# Antibody substitutions against a DUF1904 family protein

The target was a DUF1904 family protein from a Chloroflexota bacterium, possibly a single domain of it. The site lay across helices and a neighbouring loop, mixing arginine-rich surface with nonpolar patches.

Target sequence: MIFVDYLGSADRLAQVREVVKREVAASLRVPAQQVAVRRVVTEDGGDEIELWIELSTDEQLYRLGRQLAQRISAGLRPEGSGPNVWVMYRVVPLSHAFLNGDPRGRGTASLE

Starting antibody Fv: VH: QVQLVQSGAEVKKPGASVKVSCKASGYGATERTIHWVRQAPGQGLEYMGWIRLLEGYTNYAQKFQGRVTMTRDTSISTVYMEVRRLRSDDTAVYYCATEHFGLDVWGQGTLVTVSS VL: DIVMTQSPSSLSASVGDRVTITCRASQNIFDELHWYQHEPGKAPKLLIYAADKLEGGVTSRFSGSGSGTDFTLTISTLQPEDFATYYCLQSYEQLFTFGGGTKVDIK

All structures and changes in binding came from computation, not experiment. Numbering is sequential along each chain. Residues marked VH or VL belong to the antibody, and unmarked ones to the target. Each mutant was built from and compared with the current lead, initially the starting design.

## VH R to Q at position 52, VH H to G at position 100, VL E to L at position 32

This mutant ranked lower. In the lead, VH R52 lay against R29, VH H100 against E59 and R63, and VL E32 formed a salt bridge with R71. The mutant could not be docked reliably, so its own contacts were unknown.

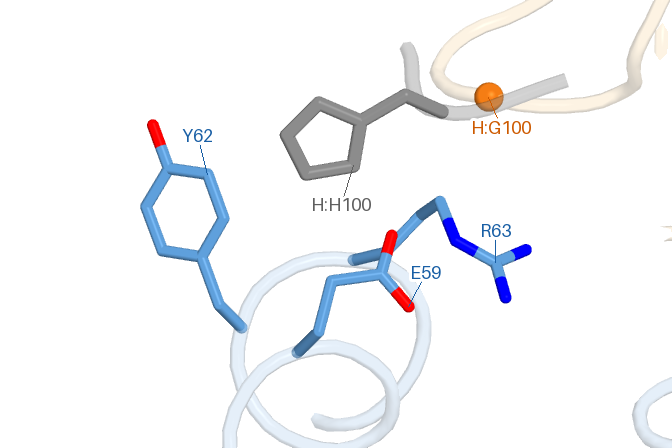
VH H to G at position 100 near E59, Y62 and R63, with the old side chain gray, the new orange and target residues blue. Throughout, dashed lines are the polar contacts of just the one model drawn; the discussion ignores those that don't recur across predictions.

## VH T to D at position 30, VH L to V at position 54, VL S to Y at position 91

The combination underperformed in silico and gave no dependable pose. VH T30 had made no stable contact, while VH L54 and VL S91 had only grazed L94 and R71, so the old contacts did not explain the decline.

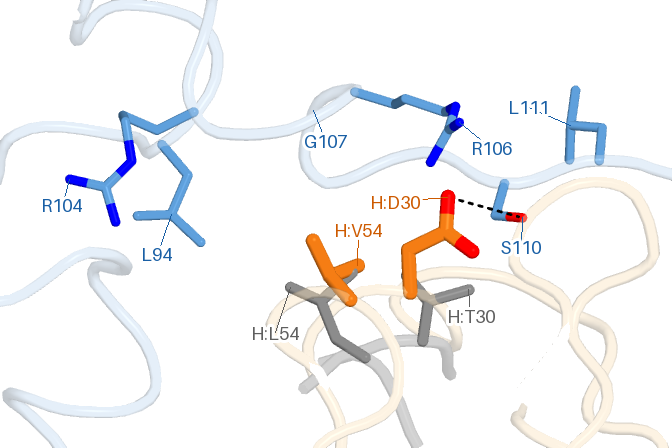
VH T to D at position 30 and L to V at position 54, near L94, R106 and G107.

## VH Y to W at position 57, VL D to Q at position 31, VL Q to L at position 94

These substitutions were predicted to be deleterious, and the placement was uncertain. VH Y57 in CDR-H2 had covered V30 and P31, and VL Q94 had met A26. Neutralizing VL D31 removed the charge paired with R66, one possible cost.

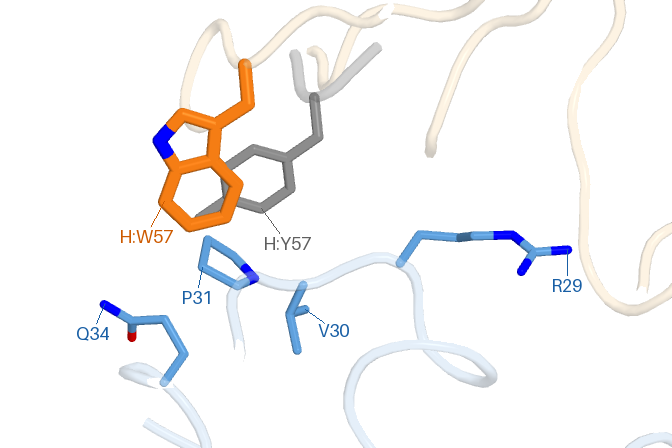
VH Y to W at position 57 beside V30 and P31.

## VH Y to R at position 57, VL Y to N at position 92, VL F to Y at position 96

The mutant ranked far lower, without a trustworthy pose. It gave up the rings resting on V30, P31 and R71 and added a hydroxyl near R29. A charged arginine plausibly suited the nonpolar V30–P31 patch poorly.

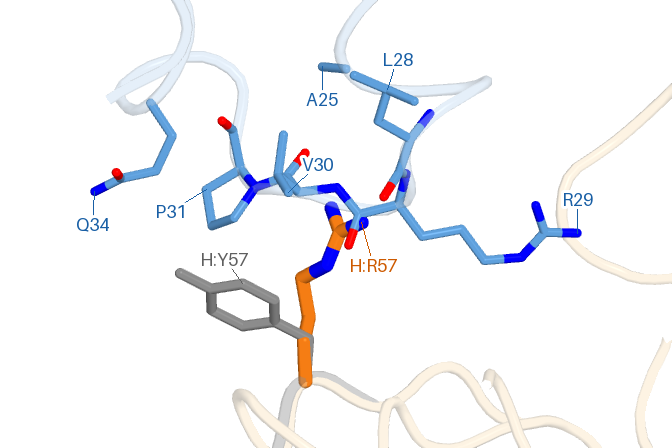
VH Y to R at position 57 near V30 and P31, laid onto the earlier design's pose.

## VH W to R at position 50, VH R to S at position 52, VL D to N at position 31

A lower rank followed, with the binding mode unresolved. VH W50 and VH R52 had both rested against R29, and tryptophan generally accommodates an arginine well. The acid facing R66 was also removed.

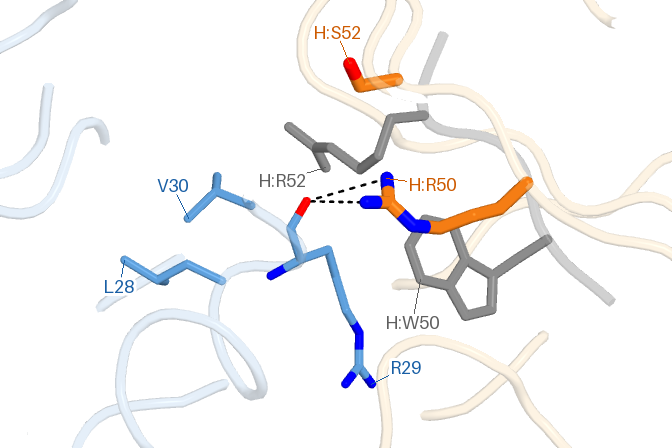
VH W to R at position 50 and R to S at position 52, beside R29.

## VH Y to F at position 57, VL F to L at position 30, VL F to L at position 96

This mutant outperformed the start in silico and became the current lead, carrying all three substitutions forward. VH F57 kept V30 and P31 and also reached Q34, S110 and E112. In CDR-L1, VL L30 settled against Q70 and R71, where phenylalanine had only brushed Q70. VL L96 remained at the fringe of R29.

VL E32 gained a hydrogen bond to Q67, and the VL S91 backbone bonded to R29 and R71, although VH H100 lost its backbone bond to R63. A closer overall fit may have explained the gain.

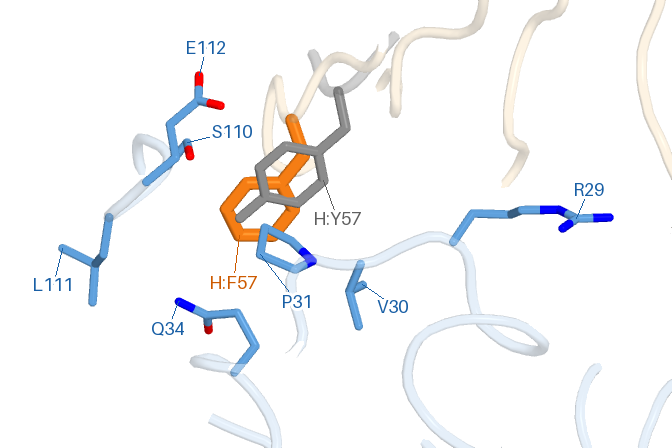
VH Y to F at position 57 among V30, P31, Q34, S110 and E112.

## VH H to W at position 100, VL E to D at position 32, VL S to I at position 91

The changes were predicted to be deleterious. In CDR-H3, VH W100 still lay against E59 and R63 but lacked histidine's hydrogen bond to E59. The shorter VL D32 kept the R71 salt bridge but no longer packed against Q67. VL I91 lost the backbone bond to R71, and the VL D31–R66 bridge disappeared, suggesting a weakened polar network.

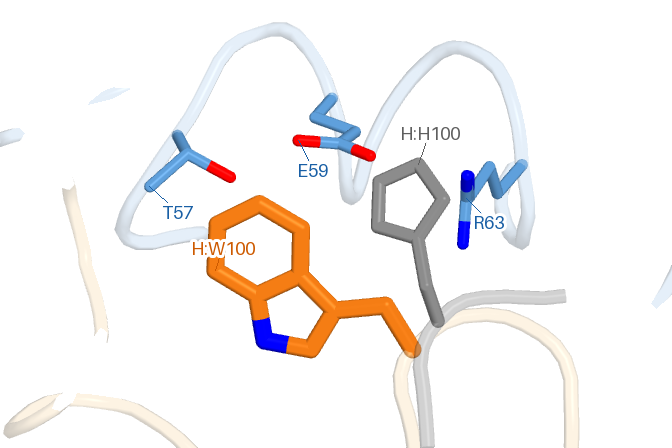
VH H to W at position 100 near E59 and R63, with the old binder laid onto the new pose.

## VH F to Y at position 57, VL L to F at position 30, VL E to Y at position 32

This set ranked lower. VH Y57 hydrogen-bonded to Q34 but lost S110 and E112, and VL F30 kept Q70 but not R71. VL Y32 traded a salt bridge and hydrogen bond for ring packing on Q67 and R71. New bonds elsewhere, to R63 and Q67, apparently did not compensate.

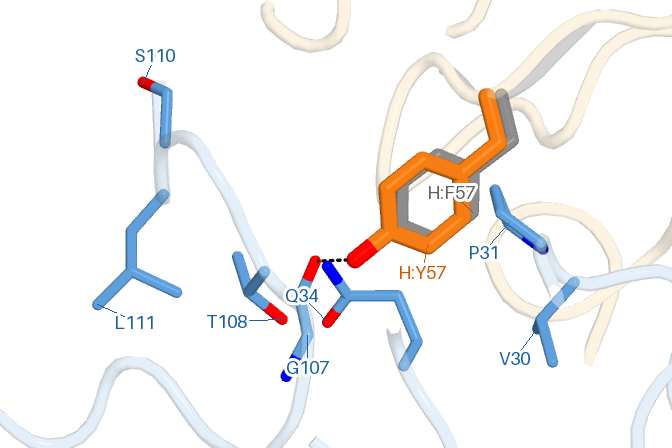
VH F to Y at position 57 near V30, P31 and Q34.

## VH E to T at position 55, VL Y to D at position 92, VL L to W at position 96

The mutant underperformed badly in silico and could not be placed with confidence. VH E55 had been peripheral, but VL Y92 in CDR-L3 had held R71 through packing and a backbone bond. Aspartate may have been a poor replacement for that ring despite its complementary charge, or tryptophan may have crowded R29.

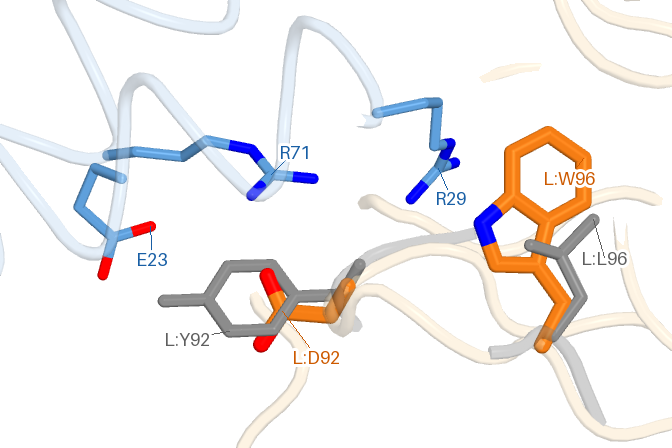
VL Y to D at position 92 and L to W at position 96 near R29 and R71, laid onto the earlier design's pose.

## VH L to F at position 54, VH F to W at position 57, VL Q to W at position 94

These larger aromatics ranked lower. VH F54 gained packing on L94 and G105, while VH W57 lost S110 and E112. VL W94 spread over A26, V30 and P31 but forfeited glutamine's hydrogen bonds to the A25 and V30 backbone. Bonds to Q67 and R71 also went, so added bulk seemingly did not repay the polar losses.

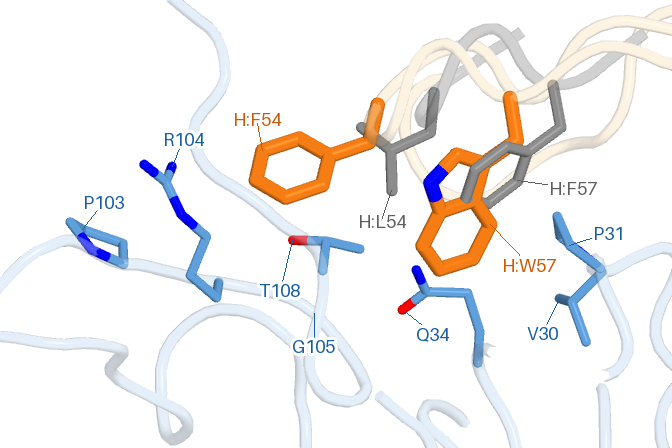
VH F to W at position 57 and L to F at position 54, near V30, P31 and G105.

## VH W to N at position 50, VH G to A at position 56, VL S to I at position 91

The predicted effect was strongly deleterious. VH N50 scarcely reached R29, which tryptophan had covered, and VH A56, like the glycine, made no lasting contact. VL I91 again lacked the bond to R71. Uncovering R29 was a plausible cost that a new VH R32–E59 salt bridge did not offset.

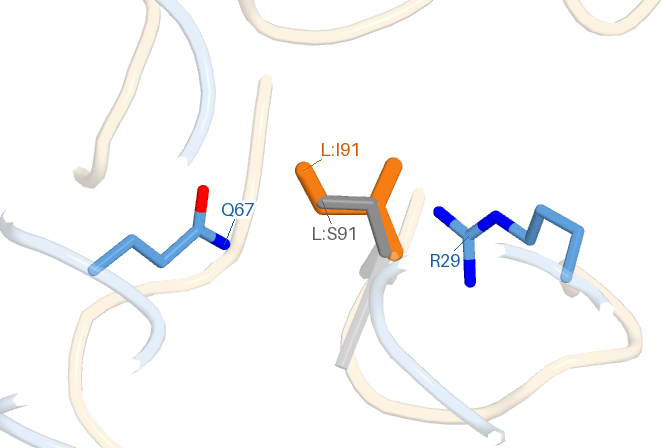
VL S to I at position 91 near R29 and Q67.

## VH T to N at position 30, VH F to Y at position 57, VL L to F at position 30

This combination was predicted to be neutral and was not kept. VH N30 grazed G107 and T108, VH Y57 again exchanged S110 and E112 for a bond to Q34, and VL F30 lay on R71 and A74. The same two reversions had ranked lower alongside VL Y32, hinting that this tyrosine had been unfavorable.

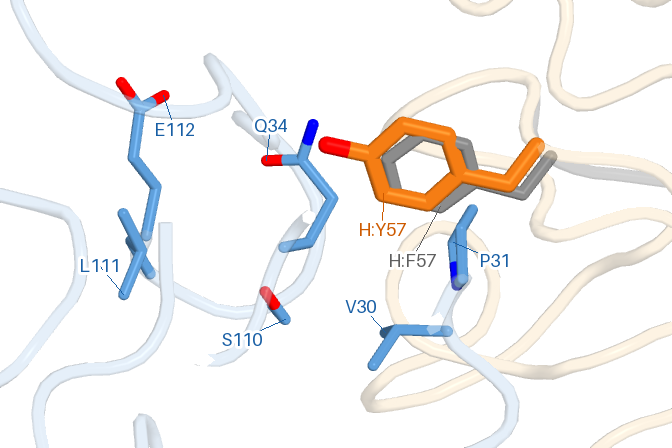
VH F to Y at position 57 near Q34, S110 and E112.

## VH F to S at position 57, VH F to M at position 101, VL S to A at position 91

The mutant fell far below the lead, and its pose moved. VH S57 retained only P31, VH M101 kept R63 but lost Y62, and VL A91 no longer bonded to R71. Removing both rings probably left too little nonpolar contact.

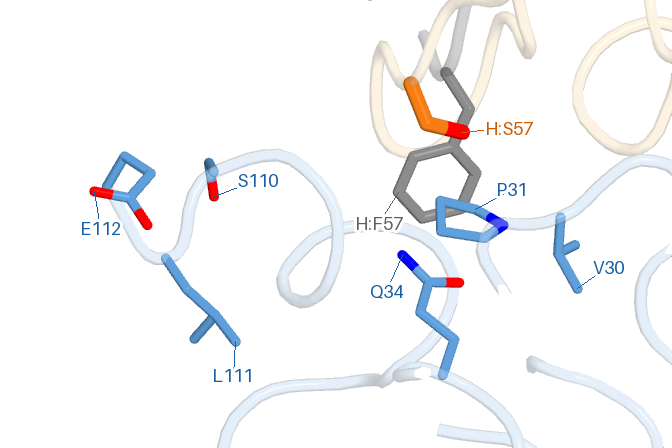
VH F to S at position 57 beside V30, P31 and Q34.

## VH T to K at position 33, VH F to I at position 57, VL L to F at position 96

These substitutions ranked far lower and left the pose undetermined. VH T33 in CDR-H1 had touched R29, which could repel a lysine. The mutant also lost the flat ring over V30 and P31 and restored bulk at VL position 96.

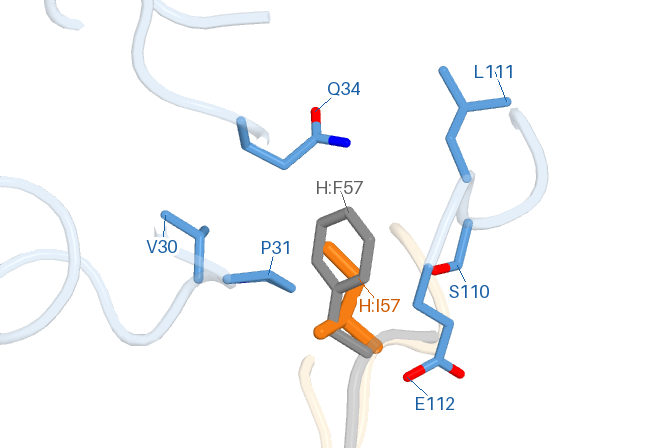
VH F to I at position 57 near V30 and P31, laid onto the earlier design's pose.

## VH L to F at position 54, VH F to Y at position 57, VL L to R at position 30

The mutant ranked about level with the lead, which was retained. In a shifted pose, VH F54 reached L94, S95, R104 and G105, and VH Y57 bonded to Q34. VL R30 touched Q70 but not R71, and light-chain bonds to Q67 and R71 vanished. Heavy-chain gains may have balanced these losses.

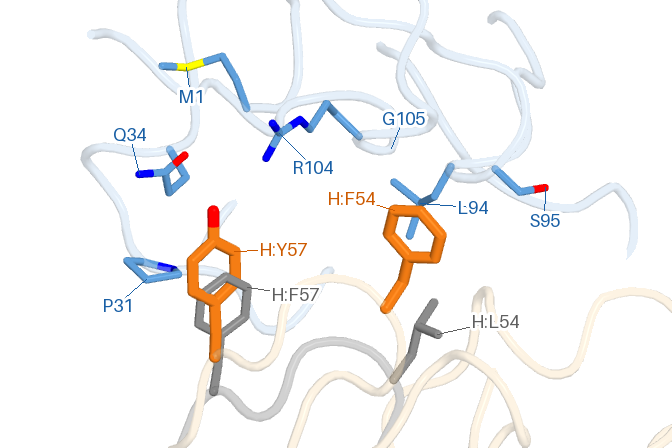
VH F to Y at position 57 and L to F at position 54, near Q34, L94 and R104.

## VH T to N at position 33, VH E to K at position 55, VH E to D at position 99

This mutant underperformed in silico. VH N33 bonded to the R29 backbone and VH K55 met A109, but VH D99 lost glutamate's salt bridge with R29, perhaps being too short. The pose also shifted, separating VH R52 from R29 and VH F57 from V30.

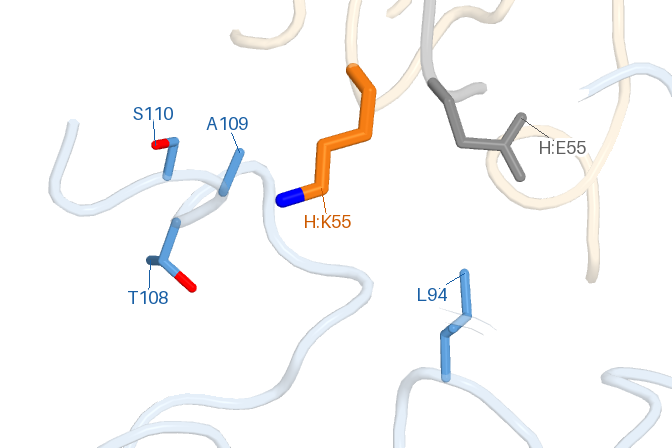
VH E to K at position 55 near A109 and S110.

## VH R to P at position 52, VH L to I at position 54, VH F to H at position 57

These CDR-H2 changes were predicted to be strongly deleterious. VH P52 hardly met R29, VH H57 kept only P31, and VH I54 stayed peripheral. Proline may have distorted the loop, as the pose moved and light-chain bonds to A25, Q67 and R71 were lost.

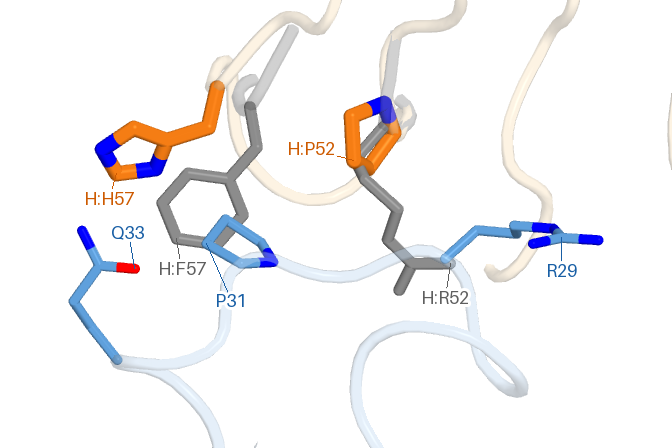
VH F to H at position 57 and R to P at position 52 near R29 and P31, with the old binder laid onto the new pose.

## VH H to G at position 100, VL L to F at position 30, VL E to L at position 32

The combination was predicted to be beneficial and became the current lead. VH G100 gave up side-chain contacts with E59 and R63 but formed a backbone bond to R63. VL F30 moved from Q70 to A74 while keeping R71. VL L32 lost glutamate's polar bonds yet packed on Q67 and R71, whose aliphatic stems can suit a leucine. VH W50 gained V30 and VL Y92 bonded to E23, while VL S91 lost its bond to R71.

VH G100 and VL L32 had ranked lower in the first mutant, implicating either the accompanying VH Q52 or the different background.

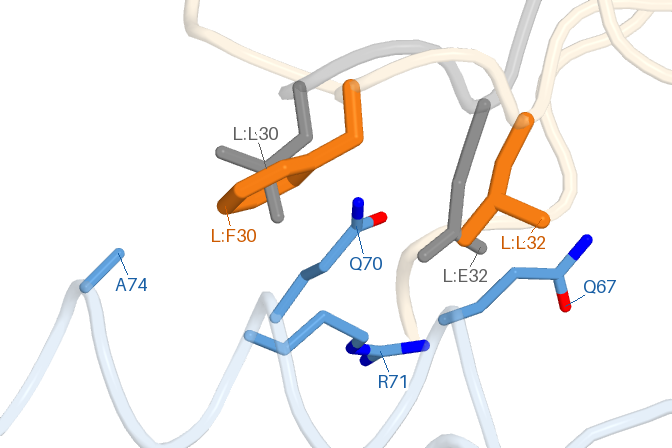
VL L to F at position 30 and E to L at position 32, against Q67, R71 and A74.

## Final design and target preferences

That last mutant was the best overall. It ranked far above the start, with a moderately confident predicted interface, and differed from it at VH F57, VH G100, VL L32 and VL L96.

Final sequence: VH: QVQLVQSGAEVKKPGASVKVSCKASGYGATERTIHWVRQAPGQGLEYMGWIRLLEGFTNYAQKFQGRVTMTRDTSISTVYMEVRRLRSDDTAVYYCATEGFGLDVWGQGTLVTVSS VL: DIVMTQSPSSLSASVGDRVTITCRASQNIFDLLHWYQHEPGKAPKLLIYAADKLEGGVTSRFSGSGSGTDFTLTISTLQPEDFATYYCLQSYEQLLTFGGGTKVDIK

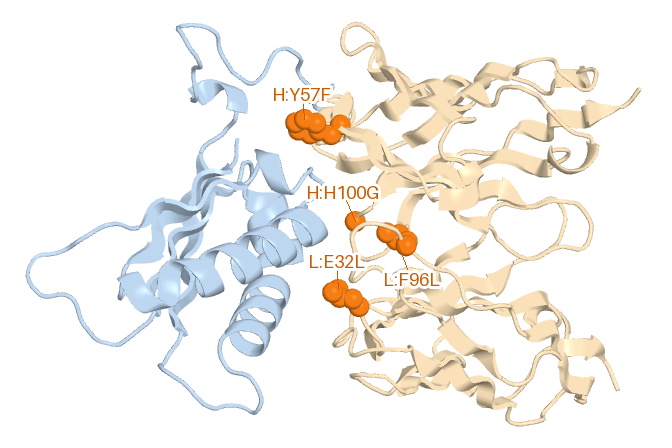
The final complex, with the target pale blue, the binder pale orange and side chains differing from the start as orange spheres.

Because substitutions always came in groups, individual preferences remained inferences. The predictions favored enclosing R29 with VH T33, VH W50 and VH R52 and pairing it with a full-length glutamate at VH 99. They favored phenylalanine, or possibly tyrosine, at VH 57 over V30 and P31, and a ring at VH 101 against Y62 and R63, with glycine acceptable beside it.

On the light chain, they favored packing around R71 by VL F30, VL L32 and VL Y92, an acid at VL 31 for R66, a small VL S91, and VL Q94 for backbone hydrogen bonds. They argued against small, branched or charged residues at VH 57, lysine facing R29, replacing VH R52 or VL Y92, and aromatic bulk at VL 96.